Scientist: What surface of the target, prefoldin subunit 4 from Microbotryomycetes, does this 87-residue minibinder cover?

The target: MRMLDESTSSQTDADTPVTLADQQNINAFSRLNSRVDEIQDELEQLAKKKEDLEEVETEMELVDEDETVMYKLDSTFLHLPASEVLALLQTSLDKVRTEVDRLEEEKQKCDEGMEGLKKELYAKFGNSINLERGD

The starting binder: SEEEEAAQKFLDYINEFAERVVEEAEGMSPEEREEYIEEKLEEMVEEVVNKSPELRKGLEAVKKSPEQLERFARAFIKLHLFLRENR

Here is the predicted structure of the unmutated complex.
Amino acid sequence: MRMLDESTSSQTDADTPVTLADQQNINAFSRLNSRVDEIQDELEQLAKKKEDLEEVETEMELVDEDETVMYKLDSTFLHLPASEVLALLQTSLDKVRTEVDRLEEEKQKCDEGMEGLKKELYAKFGNSINLERGD
Amino acid sequence: SEEEEAAQKFLDYINEFAERVVEEAEGMSPEEREEYIEEKLEEMVEEVVNKSPELRKGLEAVKKSPEQLERFARAFIKLHLFLRENR
Repeated sequence: MRMLDESTSSQTDADTPVTLADQQNINAFSRLNSRVDEIQDELEQLAKKKEDLEEVETEMELVDEDETVMYKLDSTFLHLPASEVLALLQTSLDKVRTEVDRLEEEKQKCDEGMEGLKKELYAKFGNSINLERGD
Repeated sequence: SEEEEAAQKFLDYINEFAERVVEEAEGMSPEEREEYIEEKLEEMVEEVVNKSPELRKGLEAVKKSPEQLERFARAFIKLHLFLRENR
């Protein structure tokens, strides 16, 4: 995040001084903003992982419903019983769901922190700063 | 049975195909791996559908169309990637 007025070095005012507390608030907003971007990337990766694991689970159920075919897969080529593979898939899906919940909670806390900082900084600096995220 | 035997040979083939693709793609960037997988899937479908009567018989025994074959094989590739990550 950066002040819109570039008339001097990193100092952003001719009429509104930037205090140490103000700089700390700007830095905090920037850190939260960066963290939200990271969380969004992680959520996207987890969504893809979830979709892939669900697709695998679906295709394995179809083979499992044809029991004659599925039993040969168990012993020879997966190096694990099919029931153990399905349990691993389910455990991994549970871990993904838990991590998604954790990240969404953290994102909400970041968004709330940014909202508070945005109100303070706009109240003090108004048109001199832009704290809006992209769409 | 003859049908059961054909289905098993097909499943063995798909499993070995997926394992091989994952091995060969090791070390590739995500973009290179995706392209490689698509190329190998296309080659596998051609082999099963048009070049191997035995494998085609197995495909029919598991009651899958050529379109379902690609989806099925892709899921096996994803399964092998998953198993490697969890070892």

Colleague: It covers a hydrophobic patch formed by two helices, with an acidic edge and neighbouring strands. On binder helix 4, Leu79 and Phe82 rest against the patch, while Lys78 pairs with target Asp52 and Glu55. Binder helix 1 meets the strands. All structures and binding effects here are computed rather than measured.

Scientist: Take K9E+H80P. Binder Lys9, on helix 1, has no lasting target contact, and His80, on helix 4, grazes target Leu78. Can this variant out-bind the parent, meaning our best design so far?

Colleague: No, it is predicted to fall far short, and no reliable pose emerges. Proline probably disrupts helix 4, though the two replacements aren't tested separately.

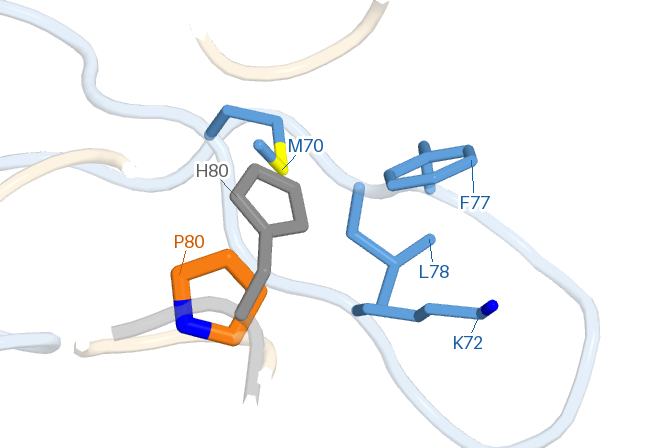
H80P near target Met70, Lys72, Phe77 and Leu78, with the old side chain gray, the new one orange and target residues blue. Dashes in these pictures mark polar contacts in a single prediction; the description keeps to bonds found in a majority of the models.

Scientist: L11N replaces a helix 1 leucine that brushes target Val69 and Leu73. Would ordering it give me a better binder?

Colleague: No, the prediction is a worse binder. Asn11 hydrogen-bonds to target Glu67, but in a different pose. That bond may not compensate for losing leucine's hydrophobic bulk and preference for helices.

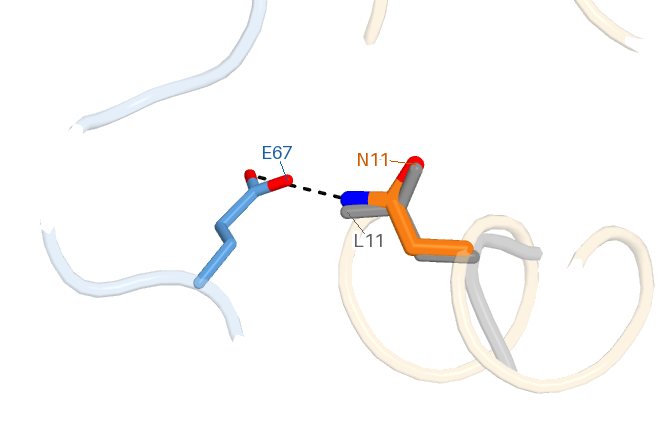
L11N beside target Glu67, with the old binder overlaid on the new pose.

Scientist: R71E reverses a charge on helix 4, where the arginine lightly touches target Glu55 and Glu59. What does it do to binding?

Colleague: It weakens predicted binding. Glu71 finds no stable partner, the pose shifts, and binder Phe72 leaves target Val63. The acidic edge likely repels the added carboxylate.

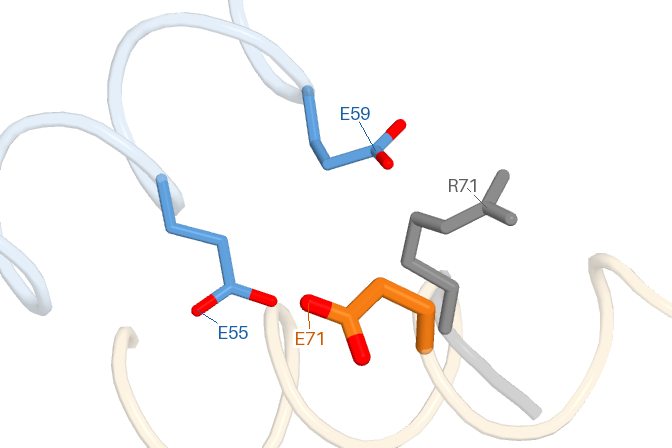
R71E with target Glu55 and Glu59.

Scientist: F76Y+L79F changes helix 4 twice. Binder Phe76 has no consistent contact, while Leu79 nestles against target Val56, Leu78 and Val85. Does the variant retain, exceed or fall short of the parent's binding?

Colleague: It falls far short in the prediction, with no trustworthy pose. Phenylalanine may crowd the leucine's site, but tyrosine's added hydroxyl could also contribute.

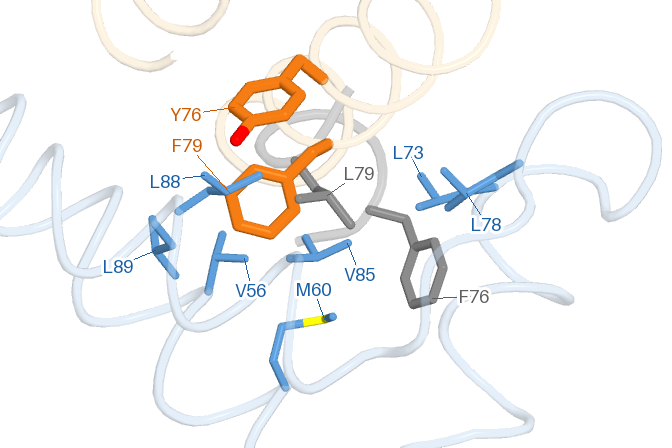
F76Y+L79F among target Val56, Met60, Leu73, Leu78 and Val85.

Scientist: K64S+L79W replaces that same leucine, plus a binder loop lysine that skims target Glu59 and Leu62. Is this a stronger binder?

Colleague: No, it is predicted to be much weaker, and its placement is uncertain. Tryptophan may also be too bulky, although shortening the lysine clouds that interpretation.

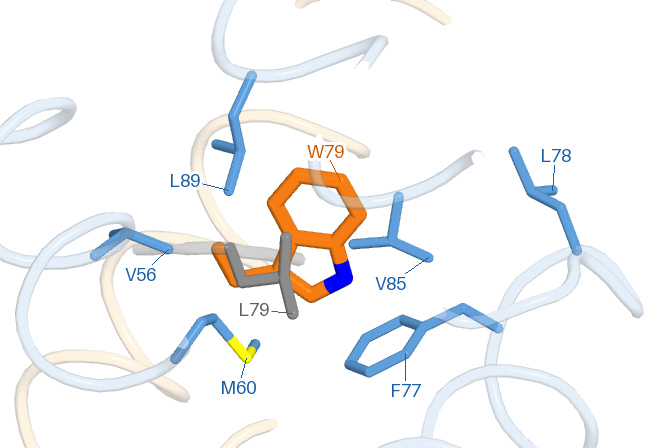
L79W among target Val56, Met60, Leu78 and Val85.

Scientist: K78Q neutralizes the helix 4 lysine that lies against target Asp52 and Glu55 and forms salt bridges with both. Does it make the binder bind better?

Colleague: No, computed binding is far worse, with no dependable pose. Glutamine can hydrogen-bond but cannot form salt bridges, so the positive charge probably helps anchor this helix.

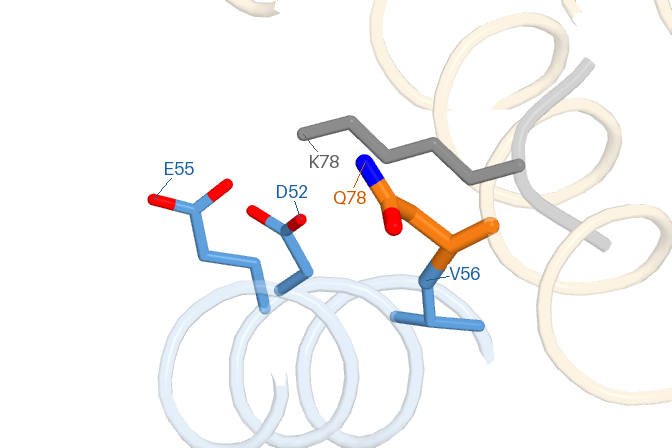
K78Q with target Asp52, Glu55 and Val56.

Scientist: L11H+K64M revisits two light contacts: binder Leu11 with target Val69 and Leu73, and binder Lys64 with target Glu59 and Leu62. Can it out-bind the parent?

Colleague: No, modelled binding falls short. In a shifted pose, His11 just reaches target Glu67 and Met64 holds nothing steadily. Losing either leucine's hydrophobicity or lysine's charge could explain it.

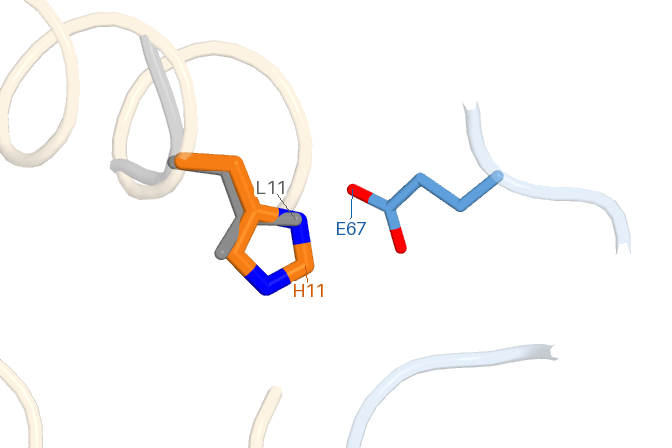
L11H beside target Glu67, with the old binder overlaid on the new pose.

Scientist: In V62I+L79P, binder Val62, on helix 3, starts out grazing target Val69, and binder Leu79 sits against target Val56, Leu78 and Val85. Would ordering this get me a better binder?

Colleague: No, a far worse one is expected, with no convincing pose. Proline lacks the backbone hydrogen that a helix relies on, making it the likelier cause, though it isn't isolated.

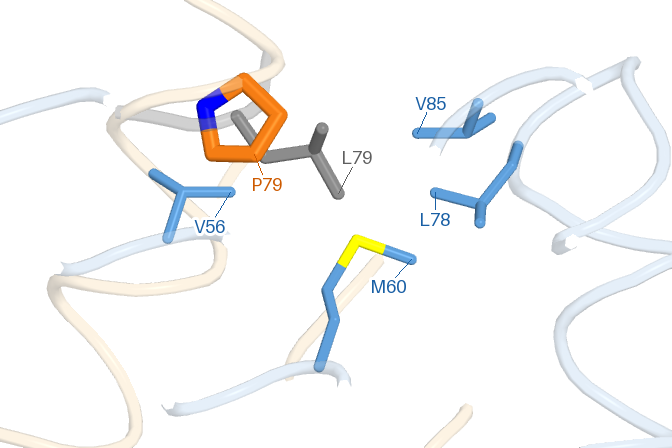
L79P overlaid on the parent's pose, near target Val56, Met60, Leu78 and Val85.

Scientist: E16Q+L83W changes Glu16 on helix 1, which lacks a steady partner, and Leu83 on helix 4, which brushes target Leu78, Leu80 and Leu88. What happens to binding?

Colleague: Predicted binding weakens sharply, and the binder can't be placed reliably. Tryptophan might overfill this part of the patch, but the glutamine's share is unknown.

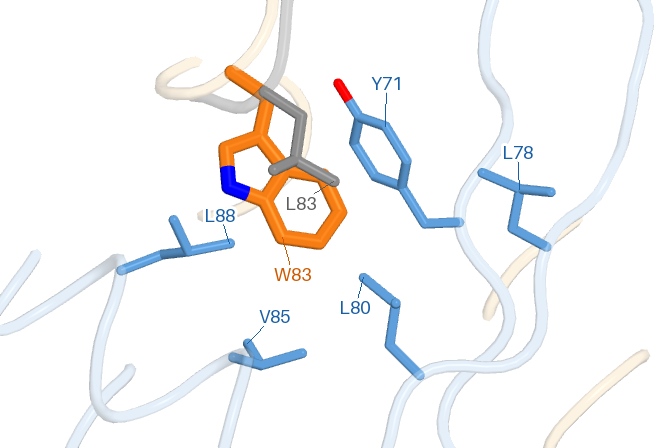
L83W among target Tyr71, Leu78, Leu80, Val85 and Leu88.

Scientist: E19I replaces a helix 1 glutamate with no persistent target contact. Does it retain, exceed or fall short of the parent's binding?

Colleague: It exceeds it in the prediction and becomes the parent. Ile19 settles against target Met70, Tyr71, Lys72 and Phe77. The pose shifts: binder Gln8 hydrogen-bonds to the backbone of target Thr68, and binder Asp12 and Asn15 meet target Met70 and Val69, respectively. A hydrophobic side chain here seems to seat helix 1 along the strands.

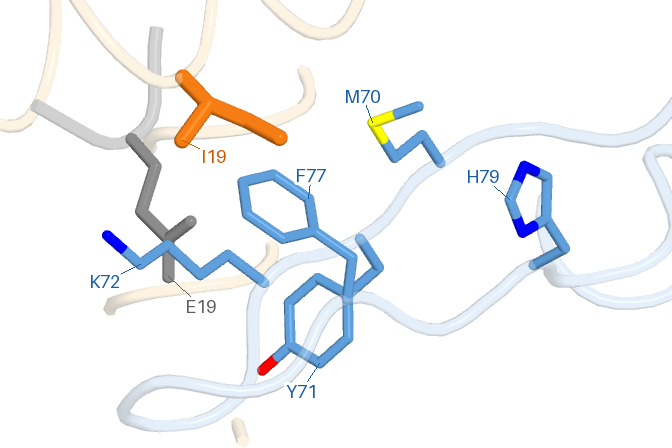
E19I with target Met70, Tyr71, Lys72, Phe77 and His79.

Scientist: E4K reverses a charge early in helix 1. Glu4 touches target Thr68 in the starting design but has no stable contact in this parent. Is the variant a stronger binder?

Colleague: Yes, it is predicted to be stronger, and we carry it forward. Lys4 forms a salt bridge with Asp66 in a target loop. That pairing apparently outweighs losing the contact between binder Phe72 and target Val63.

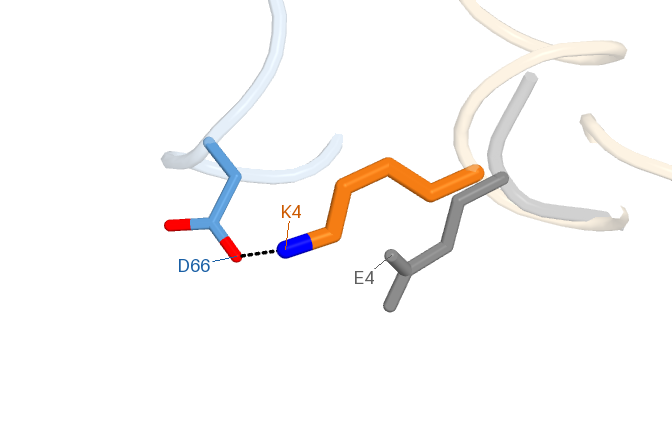
E4K with target Asp66.

Scientist: Consider N15S+K64R. Binder Asn15, on helix 1, now rests on target Val69 and Met70, and binder Lys64 forms a salt bridge with target Glu59. Does binding improve?

Colleague: Yes, computed binding goes up, making this the parent. Ser15 lies against target Met70 and hydrogen-bonds to its backbone. Arg64 keeps the salt bridge, adds a hydrogen bond to the backbone of target Glu59, and leans on target Leu62. Elsewhere, binder Asp12 hydrogen-bonds to target His79 and binder Leu79 reaches target Met60, while binder Ile19 leaves target Met70. Serine's small size may suit the strand, and arginine offers more hydrogen-bond donors, but neither can be credited alone.

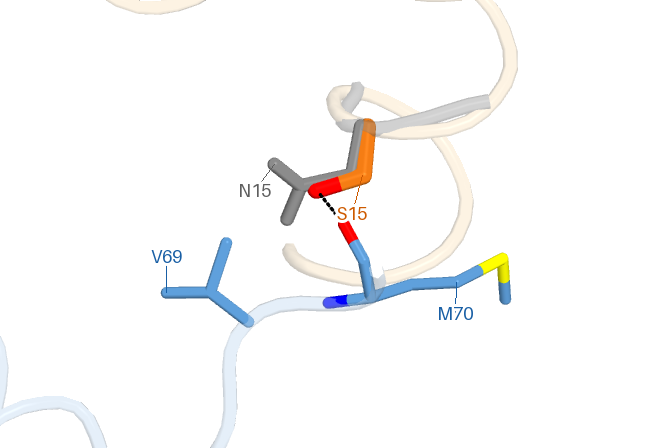
N15S with target Val69 and Met70.

Scientist: L11V+K78D changes binder Leu11, now against target Val63 and Glu67, and binder Lys78, still paired with target Asp52 and Glu55. Can it out-bind the parent?

Colleague: No, it is predicted to fall far short. Val11 only skims target Glu67 and Thr68, and Asp78 hardly reaches target Val56. Binder Ser15 loses its backbone hydrogen bond, binder Phe72 trades target Glu59 for Val63, and binder Phe76 gains target Val69. An acid facing two acids is the likely problem, consistent with K78Q, though the shorter valine may contribute.

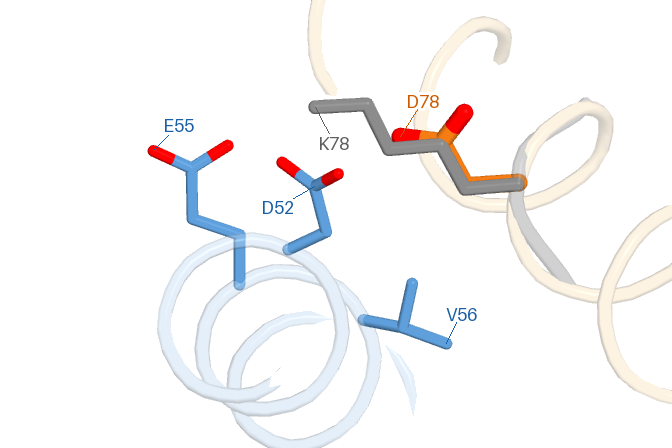
K78D with target Asp52, Glu55 and Val56.

Scientist: R74E replaces a helix 4 arginine that only brushes target Glu55. Would ordering it give me a better binder?

Colleague: No, the prediction is a far worse binder without a credible pose. That faint contact doesn't explain so large a loss. Longer-range repulsion from the acidic edge is one possibility.

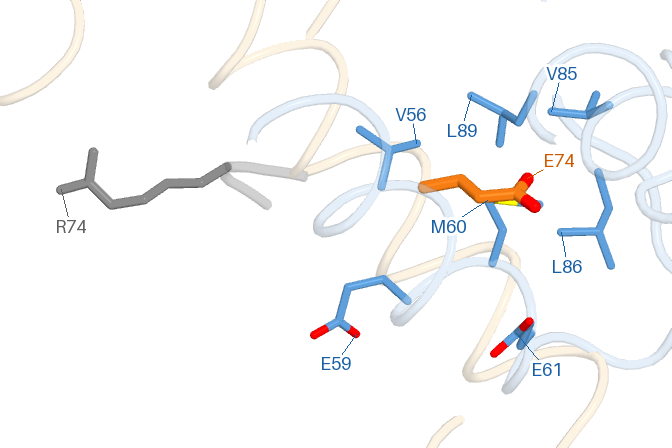
R74E overlaid on the parent's pose, with target Val56, Glu59, Met60 and Glu61.

Scientist: E23D shortens a helix 1 glutamate that lies along target Lys72 and forms a salt bridge with it. What does that do to binding?

Colleague: Nothing notable; predicted binding holds steady, and the parent stays. Asp23 gives up the packing but keeps the salt bridge, suggesting that length matters little here.

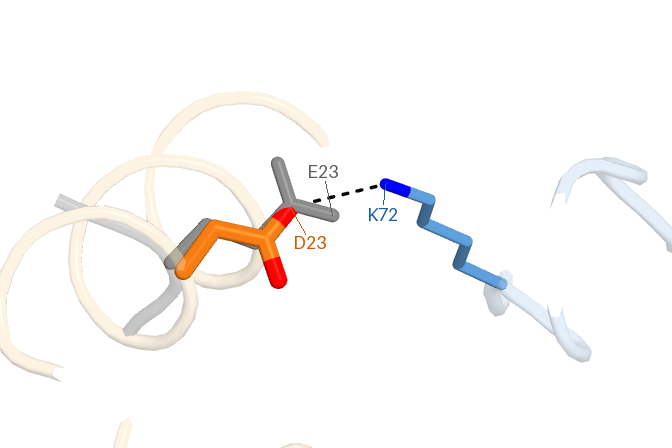
E23D with target Lys72.

Scientist: R71N removes the charge of binder Arg71, which now forms a salt bridge with target Glu59. Does it retain, exceed or fall short of the parent's binding?

Colleague: It retains it in the prediction, so the parent is unchanged. Asn71 merely grazes target Glu55 and Glu59, so the bridge appears dispensable. Alongside R71E, this suggests that a neutral residue is tolerated better than an acid, although those variants have different parents.

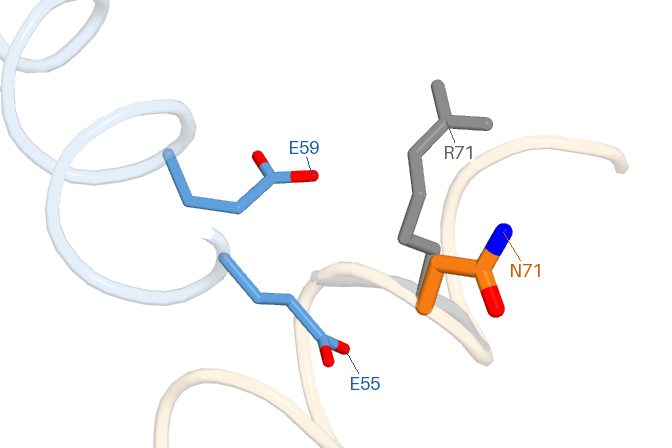
R71N with target Glu55 and Glu59.

Scientist: Which design comes out best overall?

Colleague: The one carrying E4K+N15S+E19I+K64R. Its predicted binding is far better than the starting design's, and its interface is modelled with confidence.

Its sequence: SEEKEAAQKFLDYISEFAIRVVEEAEGMSPEEREEYIEEKLEEMVEEVVNKSPELRKGLEAVKRSPEQLERFARAFIKLHLFLRENR

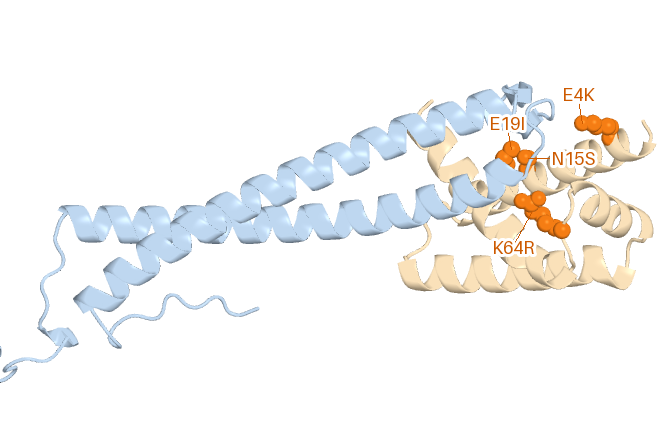
The whole final complex, with the target pale blue, the binder pale orange and side chains that differ from the start as orange spheres.

Scientist: So what does this target want from a binder?

Colleague: The predictions favor a hydrophobic centre bordered by positive charge. On helix 4, binder Leu79 covers target Val56, Met60, Val85 and Leu89, while binder Phe82, never varied here, covers target Leu53, Leu88, Leu89 and Ser92. The target's acids suit binder Lys78 opposite Asp52 and Glu55, and binder Lys4 opposite Asp66.

Along helix 1, they favor hydrophobic Ile19 against target Tyr71 and Lys72, and keeping binder Leu11. Binder Ser15 and Arg64, which both hydrogen-bond to the target's backbone, are favored as a pair. Binder position 23 accepts either acid, and position 71 accepts asparagine.

They argue against removing the charge of binder Lys78 or placing acids at binder positions 71, 74 and 78. Prolines in helix 4 and large aromatics at binder positions 79 and 83 also look unfavorable, though that evidence comes only from paired replacements.